Side chains at the interface between a nanobody and YoeB

A phenylalanine on a strand near the start of the bacterial endoribonuclease YoeB sat where two parts of a binding site met. To one side lay a pair of helices, and to the other a surface of strands. The starting nanobody reached the helices mainly with its CDR2 loop and the strands mainly with CDR3, while CDR1 touched both.

The YoeB target: MGFRLVFSKQALKDARKLEQASLDRKAKKLLKILSENPFQNPPPYETLVGDLTGKYSRRINIHHRLVYKVLEEESTVIVFRMWTHYE

The starting nanobody: QVQLVESGGGLVQAGGSLRLSCAASGFTVSDGVVGWYRQAPGKQRELVAAIALFALTYYADFVKGRFTISRGNAKNTVYLQMNSLSVEDTAVYYCATLKPTPDGSGYTDYWGQGTQVTVSS

Structure prediction before any mutation:
């Protein structure tokens, strides 16, 4: 069973920036992985800590990350960010 | 507020085609995920197809290449082209979208009222 994707307002803004930077193809690959199995490894993901506890991160490229949360019982992934680590 | 209105259902003979439409208001169909689901009497609702950001698409295995999901951004509408229909495709078809809760802890489902598809042999 696949996972449904949900995008925050900020993730939607990030998506438009990724398209402008020609990174949409790389982001699409990660979104496909999230929709099939958000715990797939490889490619690796990081379990985040501190204020981001309960969230995960995957690299889009060296500078951009996809940040998300997995609601396993509901087969749903919430995508919060798809942008630079430092912004 | 989010509203979804399905249309295009009806009675069709096996082997025939229908095009379903999901007209959206209160959100932009290119800004999220819109899915088509179906429910036959006495069965659980099941995902048929979905379209997401960057034109990412998903199809349930039973679709077997017969259906195509697409969106028309000018009309803020998502479509499901259904070809080679069989009696097993008889169901009420719903479109749906998800919106995250403001605090990001969960989501809210939004569903249309559904459109009946009936395939006769």
């Amino acid at each position: 069973m696949g996972f449904r994707l949900v995008f925050s307002k900020q993730a939607l803004k990030d998506a438009r920036k990724l398209e402008q930077a020609s990174l949409d193809r790389k982001a699409k690959k990660l979104l496909k992985i999230l929709s099939e199995n958000p715990f797939q490894n490889p490619p690796p993901y990081e379990t985040l800590v501190g204020d981001l506890t309960g969230k995960y991160s995957r690299r889009i490229n060296i500078h951009h990350r996809l940040v998300y949360k997995v609601l396993e019982e509901e087969s749903t992934v919430i995508v919060f960010r798809m942008w630079t680590h430092y912004e | 507020q989010v509203q979804l209105v399905e249309s295009g259902g009806g009675l069709v003979q096996a082997g025939g085609s229908l095009r379903l439409s999901c007209a959206a208001s209160g959100f932009t169909v290119s800004d999220g995920v819109v899915g088509w689901y179906r429910q036959a009497p006495g069965k659980q609702r099941e995902l048929v197809a979905a379209i997401a950001l960057f034109a990412l698409t998903y199809y349930a295995d039973f679709v077997k290449g017969r259906f195509t999901i697409s969106r028309g951004n000018a009309k803020n509408t998502v479509y499901l082209q259904m070809n080679s229909l069989s009696v097993e495709d008889t169901a009420v078809y719903y479109c749906a979208t998800l919106k995250p809760t403001p605090d990001g802890s969960g989501y809210t489902d939004y569903w249309g009222q559904g459109t009946q598809v009936t395939v006769s042999s």

All structures and binding effects described here were predicted by computation, and none was measured. Each variant was made from the best design up to that point, called the template. Replacements were always in the nanobody, and numbering runs sequentially along each chain, with no antibody scheme applied.

The first variant changed Leu53 to Ile and Phe54 to Val in CDR2, and it ranked far lower than the template. Leu53 had rested against the target's Phe7 and Leu12, while Phe54 lay among Ala15, Leu18, Ala27, Lys28 and Leu31 of the target's helices and reached its Met82. The variant could not be placed reliably. Valine probably filled too little of that space, though the two replacements were not separated.

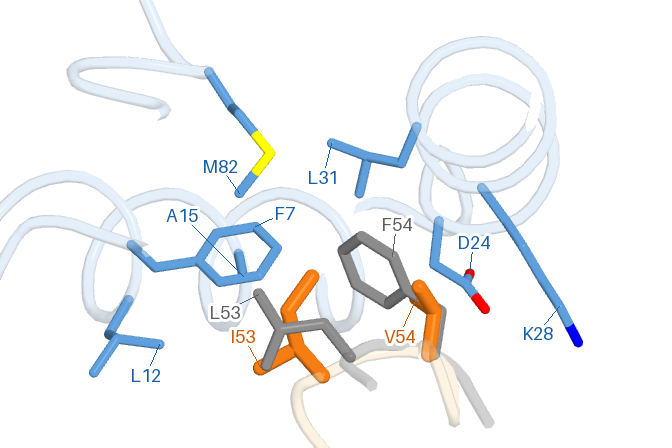
Phe54 to Val and Leu53 to Ile, with old side chains in gray, new ones in orange, and target residues including Phe7, Leu12 and Leu31 in blue. Dashes in these pictures mark polar contacts in a single prediction; some don't hold up in repeat predictions, and the text doesn't count them.

With Gly32 to Lys in CDR1 and Phe54 to Leu, predicted affinity fell sharply. Gly32 had only grazed the target's Phe7 and Leu12, and no dependable binding geometry emerged for the variant. Leucine is hydrophobic but lacks the broad face of a phenyl ring, which may have mattered, as may the new charge at position 32.

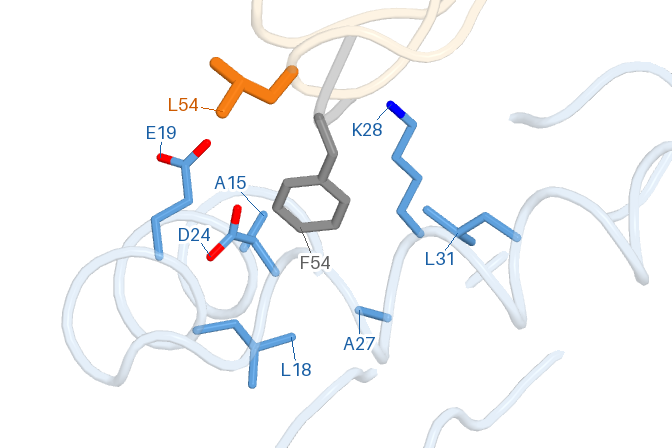
Phe54 to Leu, overlaid on the template's pose near the target's Ala15, Leu18 and Leu31.

Val33 to Ile, alone in CDR1, made the nanobody much less likely to bind, by the model. Valine had touched the target's strand residues Leu5 and Phe7. Isoleucine adds just one carbon and might have fitted awkwardly there, but the predicted complex was too uncertain to show a cause.

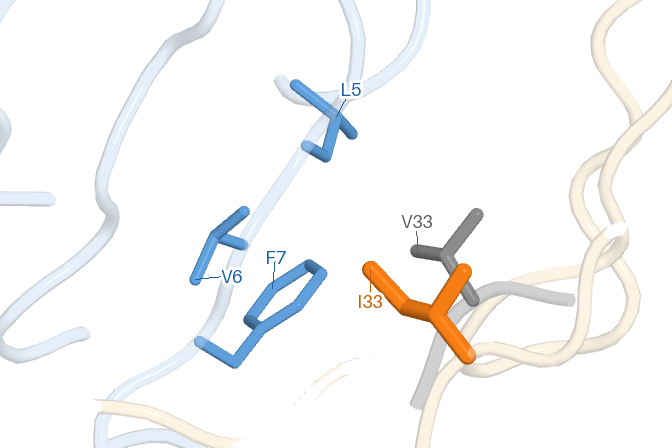
Val33 to Ile beside the target's Leu5, Val6 and Phe7.

Leu53 to Met, paired with Leu98 to Met in CDR3, came out behind in the prediction. Met53 kept contact with the target's Phe7 but exchanged Leu12 for Ala15, and Met98 met the target's Arg4 and Val6 just as leucine had. Methionine is more flexible than leucine, so holding it still may have cost more at either position.

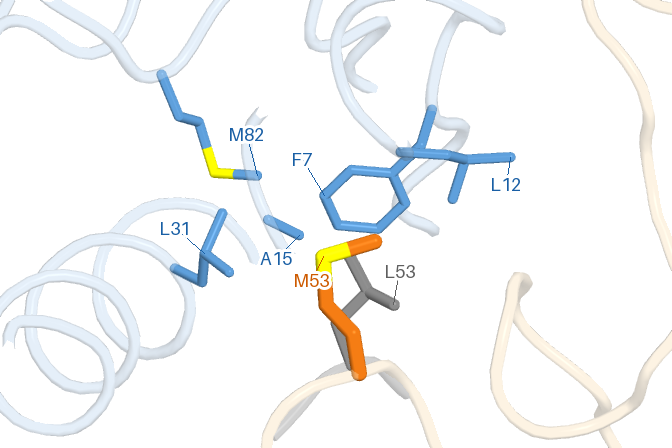
Leu53 to Met among the target's Phe7, Leu12 and Ala15.

Leu56 to Tyr in CDR2 and Gly104 to Ala in CDR3 left the ranking about where it was. Tyr56 preserved leucine's contacts with the target's Lys28, Leu31 and Lys32 and added a hydrogen bond to Ser35. Ala104 settled against the target's Phe80, and the nanobody's Ser105 and Tyr107 gained hydrogen bonds. Such bonds often just replace ones made with water, which may be why they brought no gain, and the template was retained.

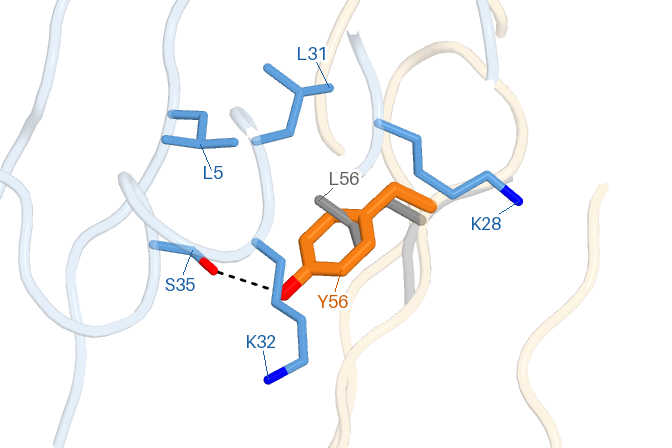
Leu56 to Tyr with the target's Lys28, Leu31, Lys32 and Ser35.

A variant carrying Phe54 to Val and Gly106 to Phe ranked far lower. It removed the ring from the target's helices and added one in CDR3, where glycine had skimmed the target's Leu71 and Ile78. No trustworthy complex was predicted, but the result fitted the earlier losses that involved Phe54.

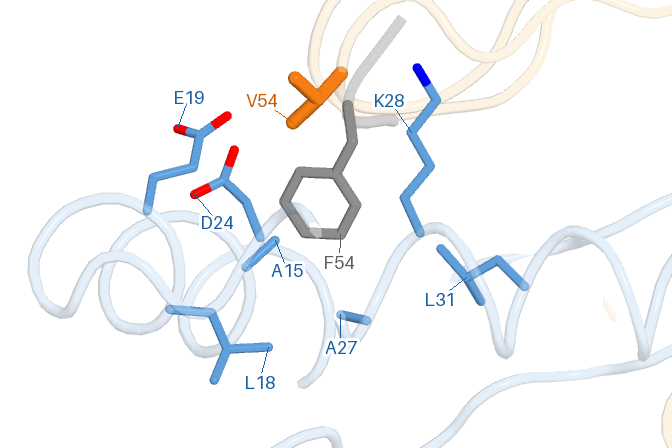
Phe54 to Val, superimposed on the template's pose by the target's Leu18, Ala27 and Leu31.

Gly32 to Gln raised predicted affinity. Where glycine had no side chain to offer, glutamine lay against the target's Phe7 and hydrogen-bonded to its backbone, although the nanobody's Val33 lost its own contact with Phe7. A neutral amide is a natural partner for an available backbone group on a strand, which plausibly explains the gain. This variant became the template.

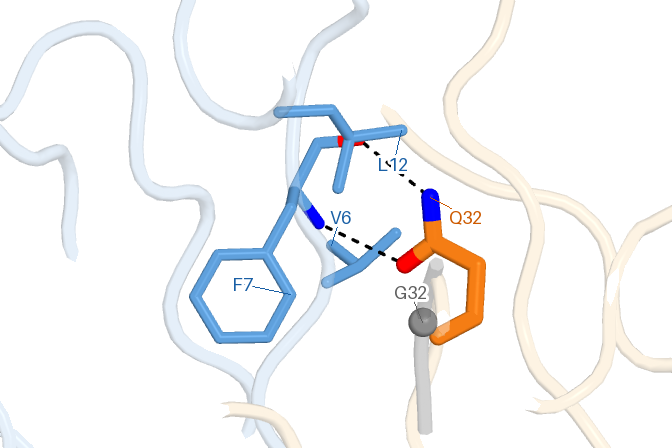
Gly32 to Gln next to the target's Val6, Phe7 and Leu12.

Tyr107 to Trp in CDR3 came out far behind in the prediction. Tyrosine had hydrogen-bonded to the target's Arg4 and Glu74 while lying against Leu71 and Thr76. Tryptophan touched the same residues without those bonds, and the nanobody's Gln32 lost its close fit against the target's Phe7. The larger ring may have shifted how the nanobody sat.

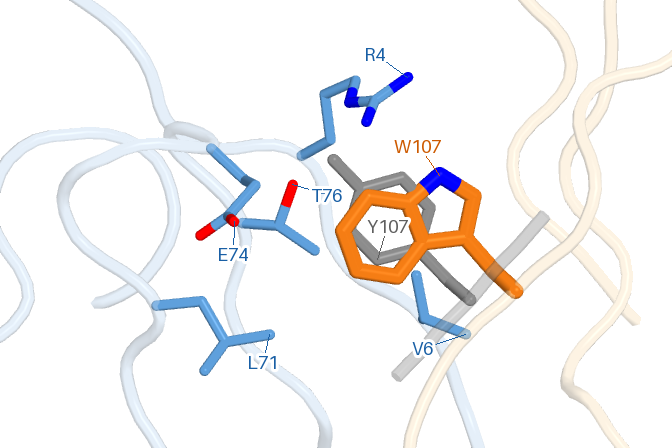
Tyr107 to Trp with the target's Arg4, Leu71, Glu74 and Thr76.

Changing Asp31 to Met in CDR1 and Leu53 to Trp sent predicted affinity steeply down. Both original residues had touched the target's Leu12, and the model found no convincing placement for the variant. Tryptophan may have been too large for the space beside the target's Phe7, though losing the aspartate could also have contributed.

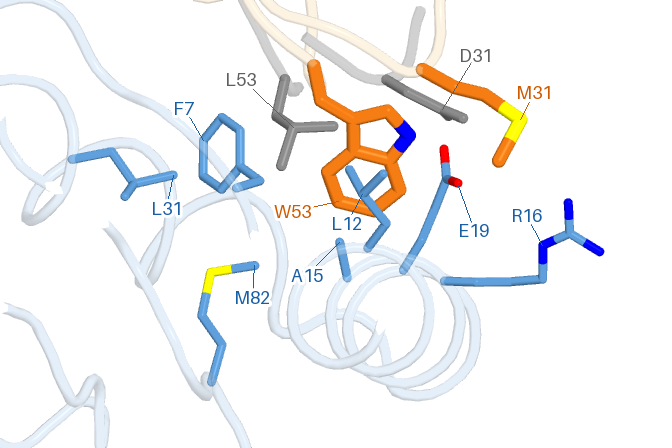
Leu53 to Trp and Asp31 to Met near the target's Phe7, Leu12 and Arg16.

Val33 to Ala, together with Lys99 to Leu in CDR3, ranked higher. Alanine still touched the target's Leu5, position 99 stayed at the fringe of the target's Val6, and the nanobody's Tyr107 lost its hydrogen bond to the target's Arg4. These contacts did not explain the improvement or show which replacement produced it. Both joined Gln32 in the template.

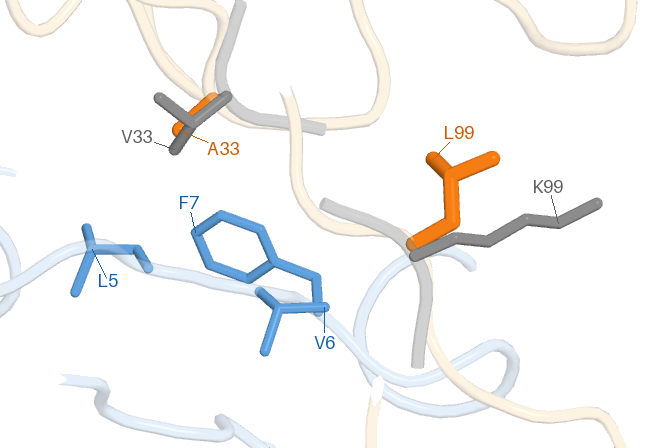
Val33 to Ala and Lys99 to Leu along the target's Leu5, Val6 and Phe7.

Leu98 to Asn and Pro100 to Ile, both in CDR3, left the nanobody less likely to bind, by the model. Asn98 kept the target's Arg4 and Val6 but no longer reached Thr76, while Ile100 matched proline's contacts with Val6 and Ser8. In the nanobody, Tyr107 regained its bond to the target's Arg4, but Gln32 lay less closely against the target's Phe7. A more polar position 98 or a loop loosened by losing proline could account for the decline.

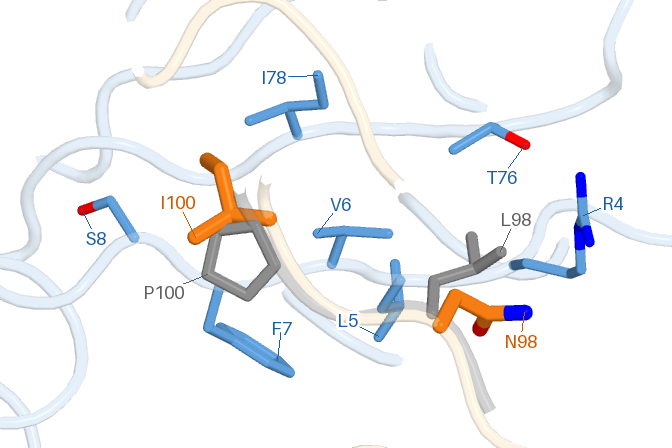
Pro100 to Ile and Leu98 to Asn with the target's Arg4, Val6, Ser8 and Thr76.

Leu53 to Lys with Thr97 to Arg in CDR3 ranked far lower. Leucine had covered the target's nonpolar Phe7 and Leu12, and threonine had just brushed its Arg4. The variant's position on YoeB was uncertain, but burying a lysine or bringing two arginines together could each be costly.

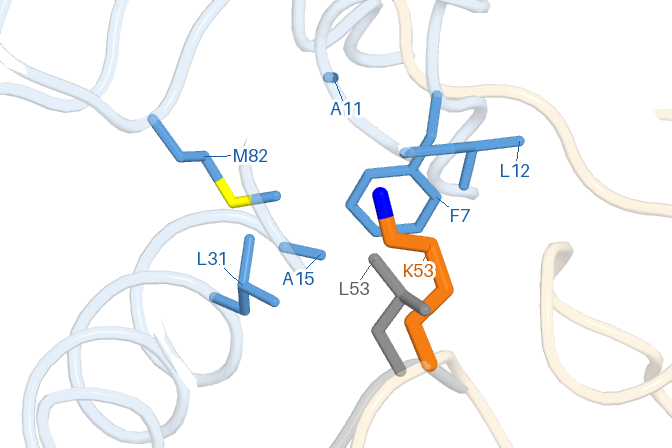
Leu53 to Lys, overlaid on the template's pose among the target's Phe7, Leu12 and Ala15.

After Asp31 to Tyr, predicted affinity fell. Both side chains touched the target's Leu12, while in CDR2 Leu53 gained the target's Leu31 and Phe54 lost its Met82. Aspartate had formed a salt bridge with the target's Arg16 in the starting design, so its charge may have helped, although that bridge was absent from this template's model.

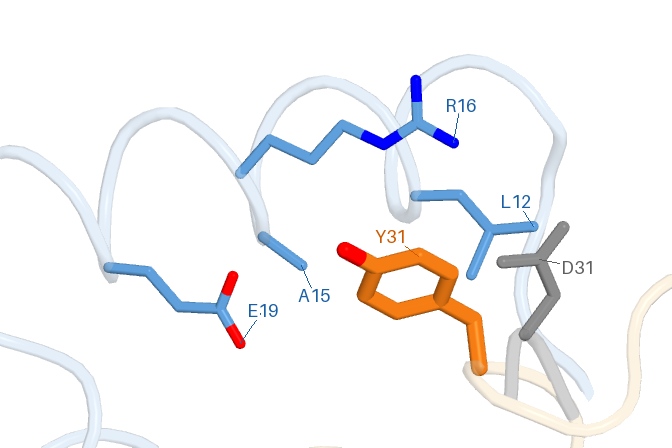
Asp31 to Tyr beside the target's Leu12, Ala15, Arg16 and Glu19.

Tyr107 to Pro came out roughly level with the template and was not carried forward. Proline gave up the target's Glu74 and Thr76, including the hydrogen bond to Glu74, but kept Val6 and Leu71 and picked up Ile78. Compact nonpolar contact apparently sufficed, suggesting that tryptophan had suffered more from bulk than from missing hydrogen bonds.

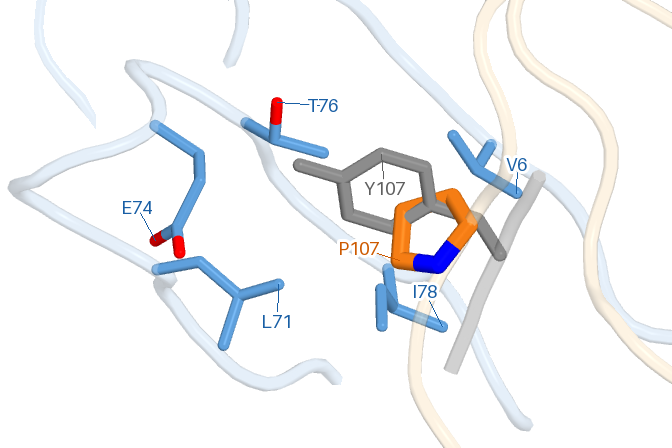
Tyr107 to Pro with the target's Val6, Leu71, Glu74 and Ile78.

Gly106 to Ala made no appreciable difference to predicted affinity. Either residue made only glancing contact with the target's Ile78, so the added methyl group seemed to find little to do. The template kept its glycine.

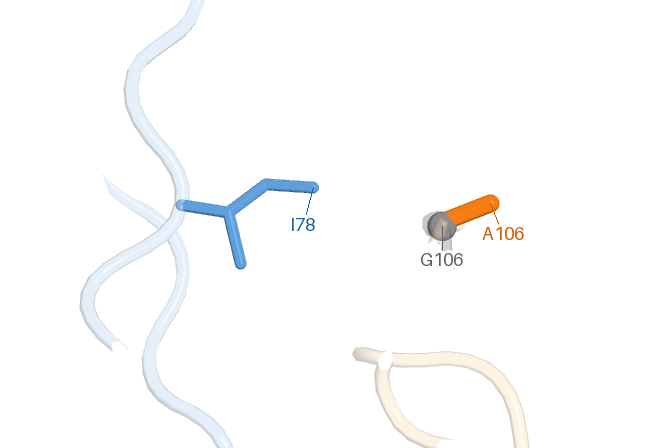
Gly106 to Ala near the target's Ile78.

Ala33 to Leu, combined with Tyr58 to Trp in CDR2, came out ahead in the prediction. Tyr58 had touched the target's Met1 and hydrogen-bonded to its backbone. Trp58 spread across Met1, Leu5 and Ser35, bonding to Ser35 instead. Position 33 moved its contact from the target's Leu5 to Met1, and the nanobody's Tyr107 recovered its bond to the target's Arg4. The two larger side chains may have covered the target's N-terminal region better, though neither was tested alone. Both entered the template.

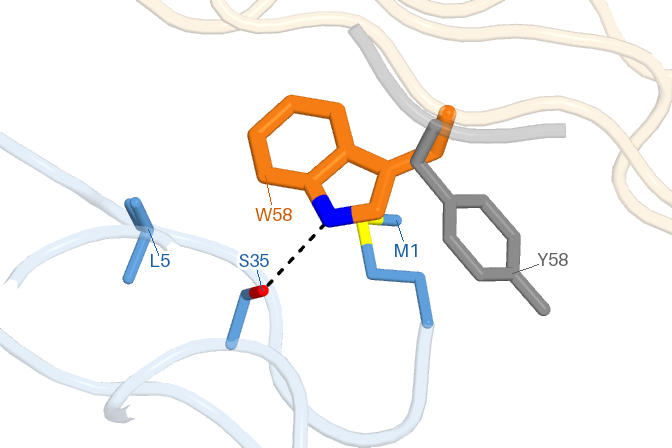
Tyr58 to Trp against the target's Met1, Leu5 and Ser35.

Phe54 to Arg made binding far less likely, by the model. The ring's broad contact with the target's helices gave way to a complex that could not be modelled with any assurance. This replacement isolated position 54, and suggested that a flexible, charged side chain suits the space around the target's Leu18, Ala27 and Leu31 poorly.

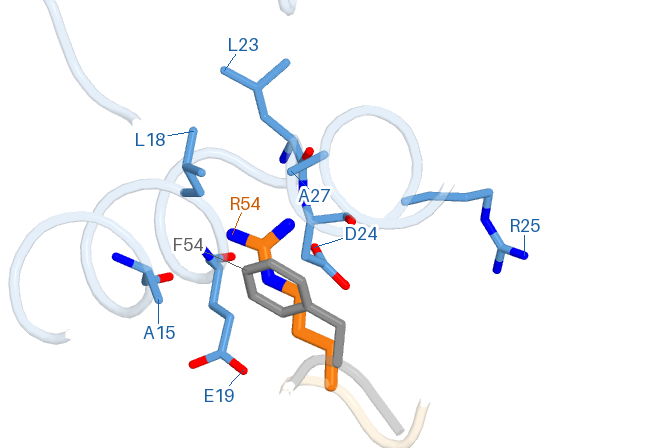
Phe54 to Arg, superimposed on the template's pose near the target's Leu18, Glu19, Asp24 and Ala27.

Gln32 to Arg with Leu98 to Phe ranked lower. Arg32 kept the hydrogen bond to the backbone of the target's Phe7 but leaned on Leu12 instead, and Phe98 touched the target's Arg4 without reaching Val6. Some contacts appeared elsewhere, but the losses included the nanobody's Leu53 against the target's Leu12 and its Asp109 salt bridge to the target's Arg4. The larger residues may have displaced useful neighbours.

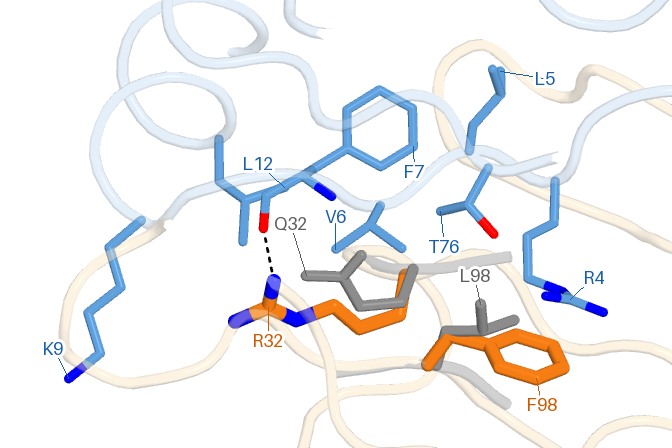
Gln32 to Arg and Leu98 to Phe with the target's Arg4, Val6, Phe7 and Leu12.

The best design overall was the template that came from Ala33 to Leu and Tyr58 to Trp. Relative to the start it carried Gly32 to Gln, Val33 to Leu, Tyr58 to Trp and Lys99 to Leu. It ranked far higher than the starting nanobody, and its interface was predicted with confidence.

The final nanobody: QVQLVESGGGLVQAGGSLRLSCAASGFTVSDQLVGWYRQAPGKQRELVAAIALFALTWYADFVKGRFTISRGNAKNTVYLQMNSLSVEDTAVYYCATLLPTPDGSGYTDYWGQGTQVTVSS

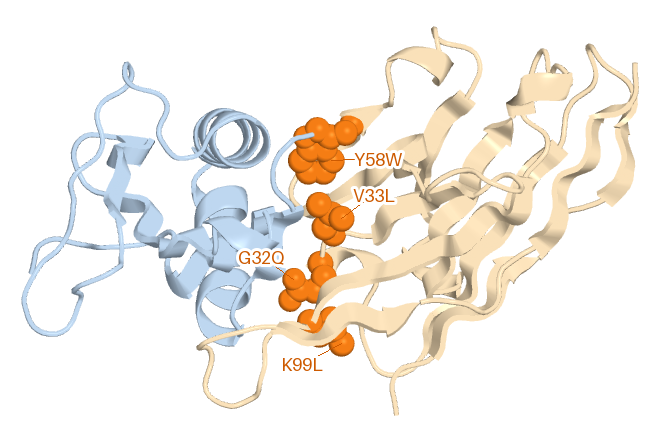
The whole final complex, with YoeB in pale blue, the nanobody in pale orange and the side chains that differ from the start as orange spheres.

Against YoeB's helices, the predictions favored a hydrophobic CDR2, with phenylalanine at 54, leucine at 53, and leucine or perhaps tyrosine at 56. They favored glutamine at 32 to meet the backbone of the target's Phe7, aspartate at 31 near its Arg16, and the pair of Leu33 and Trp58 over its N-terminal region. Along the strands, the preferred CDR3 set Leu98 and Pro100 on the target's Val6, offered Asp109 to its Arg4, and held tyrosine or proline at 107.

The predictions argued against tryptophan at 107, tyrosine at 31 and, at least in the starting background, isoleucine at 33. Above all, they favored leaving Leu53 and Phe54 in place, since every variant that altered either ranked lower, although most of those carried a second replacement too.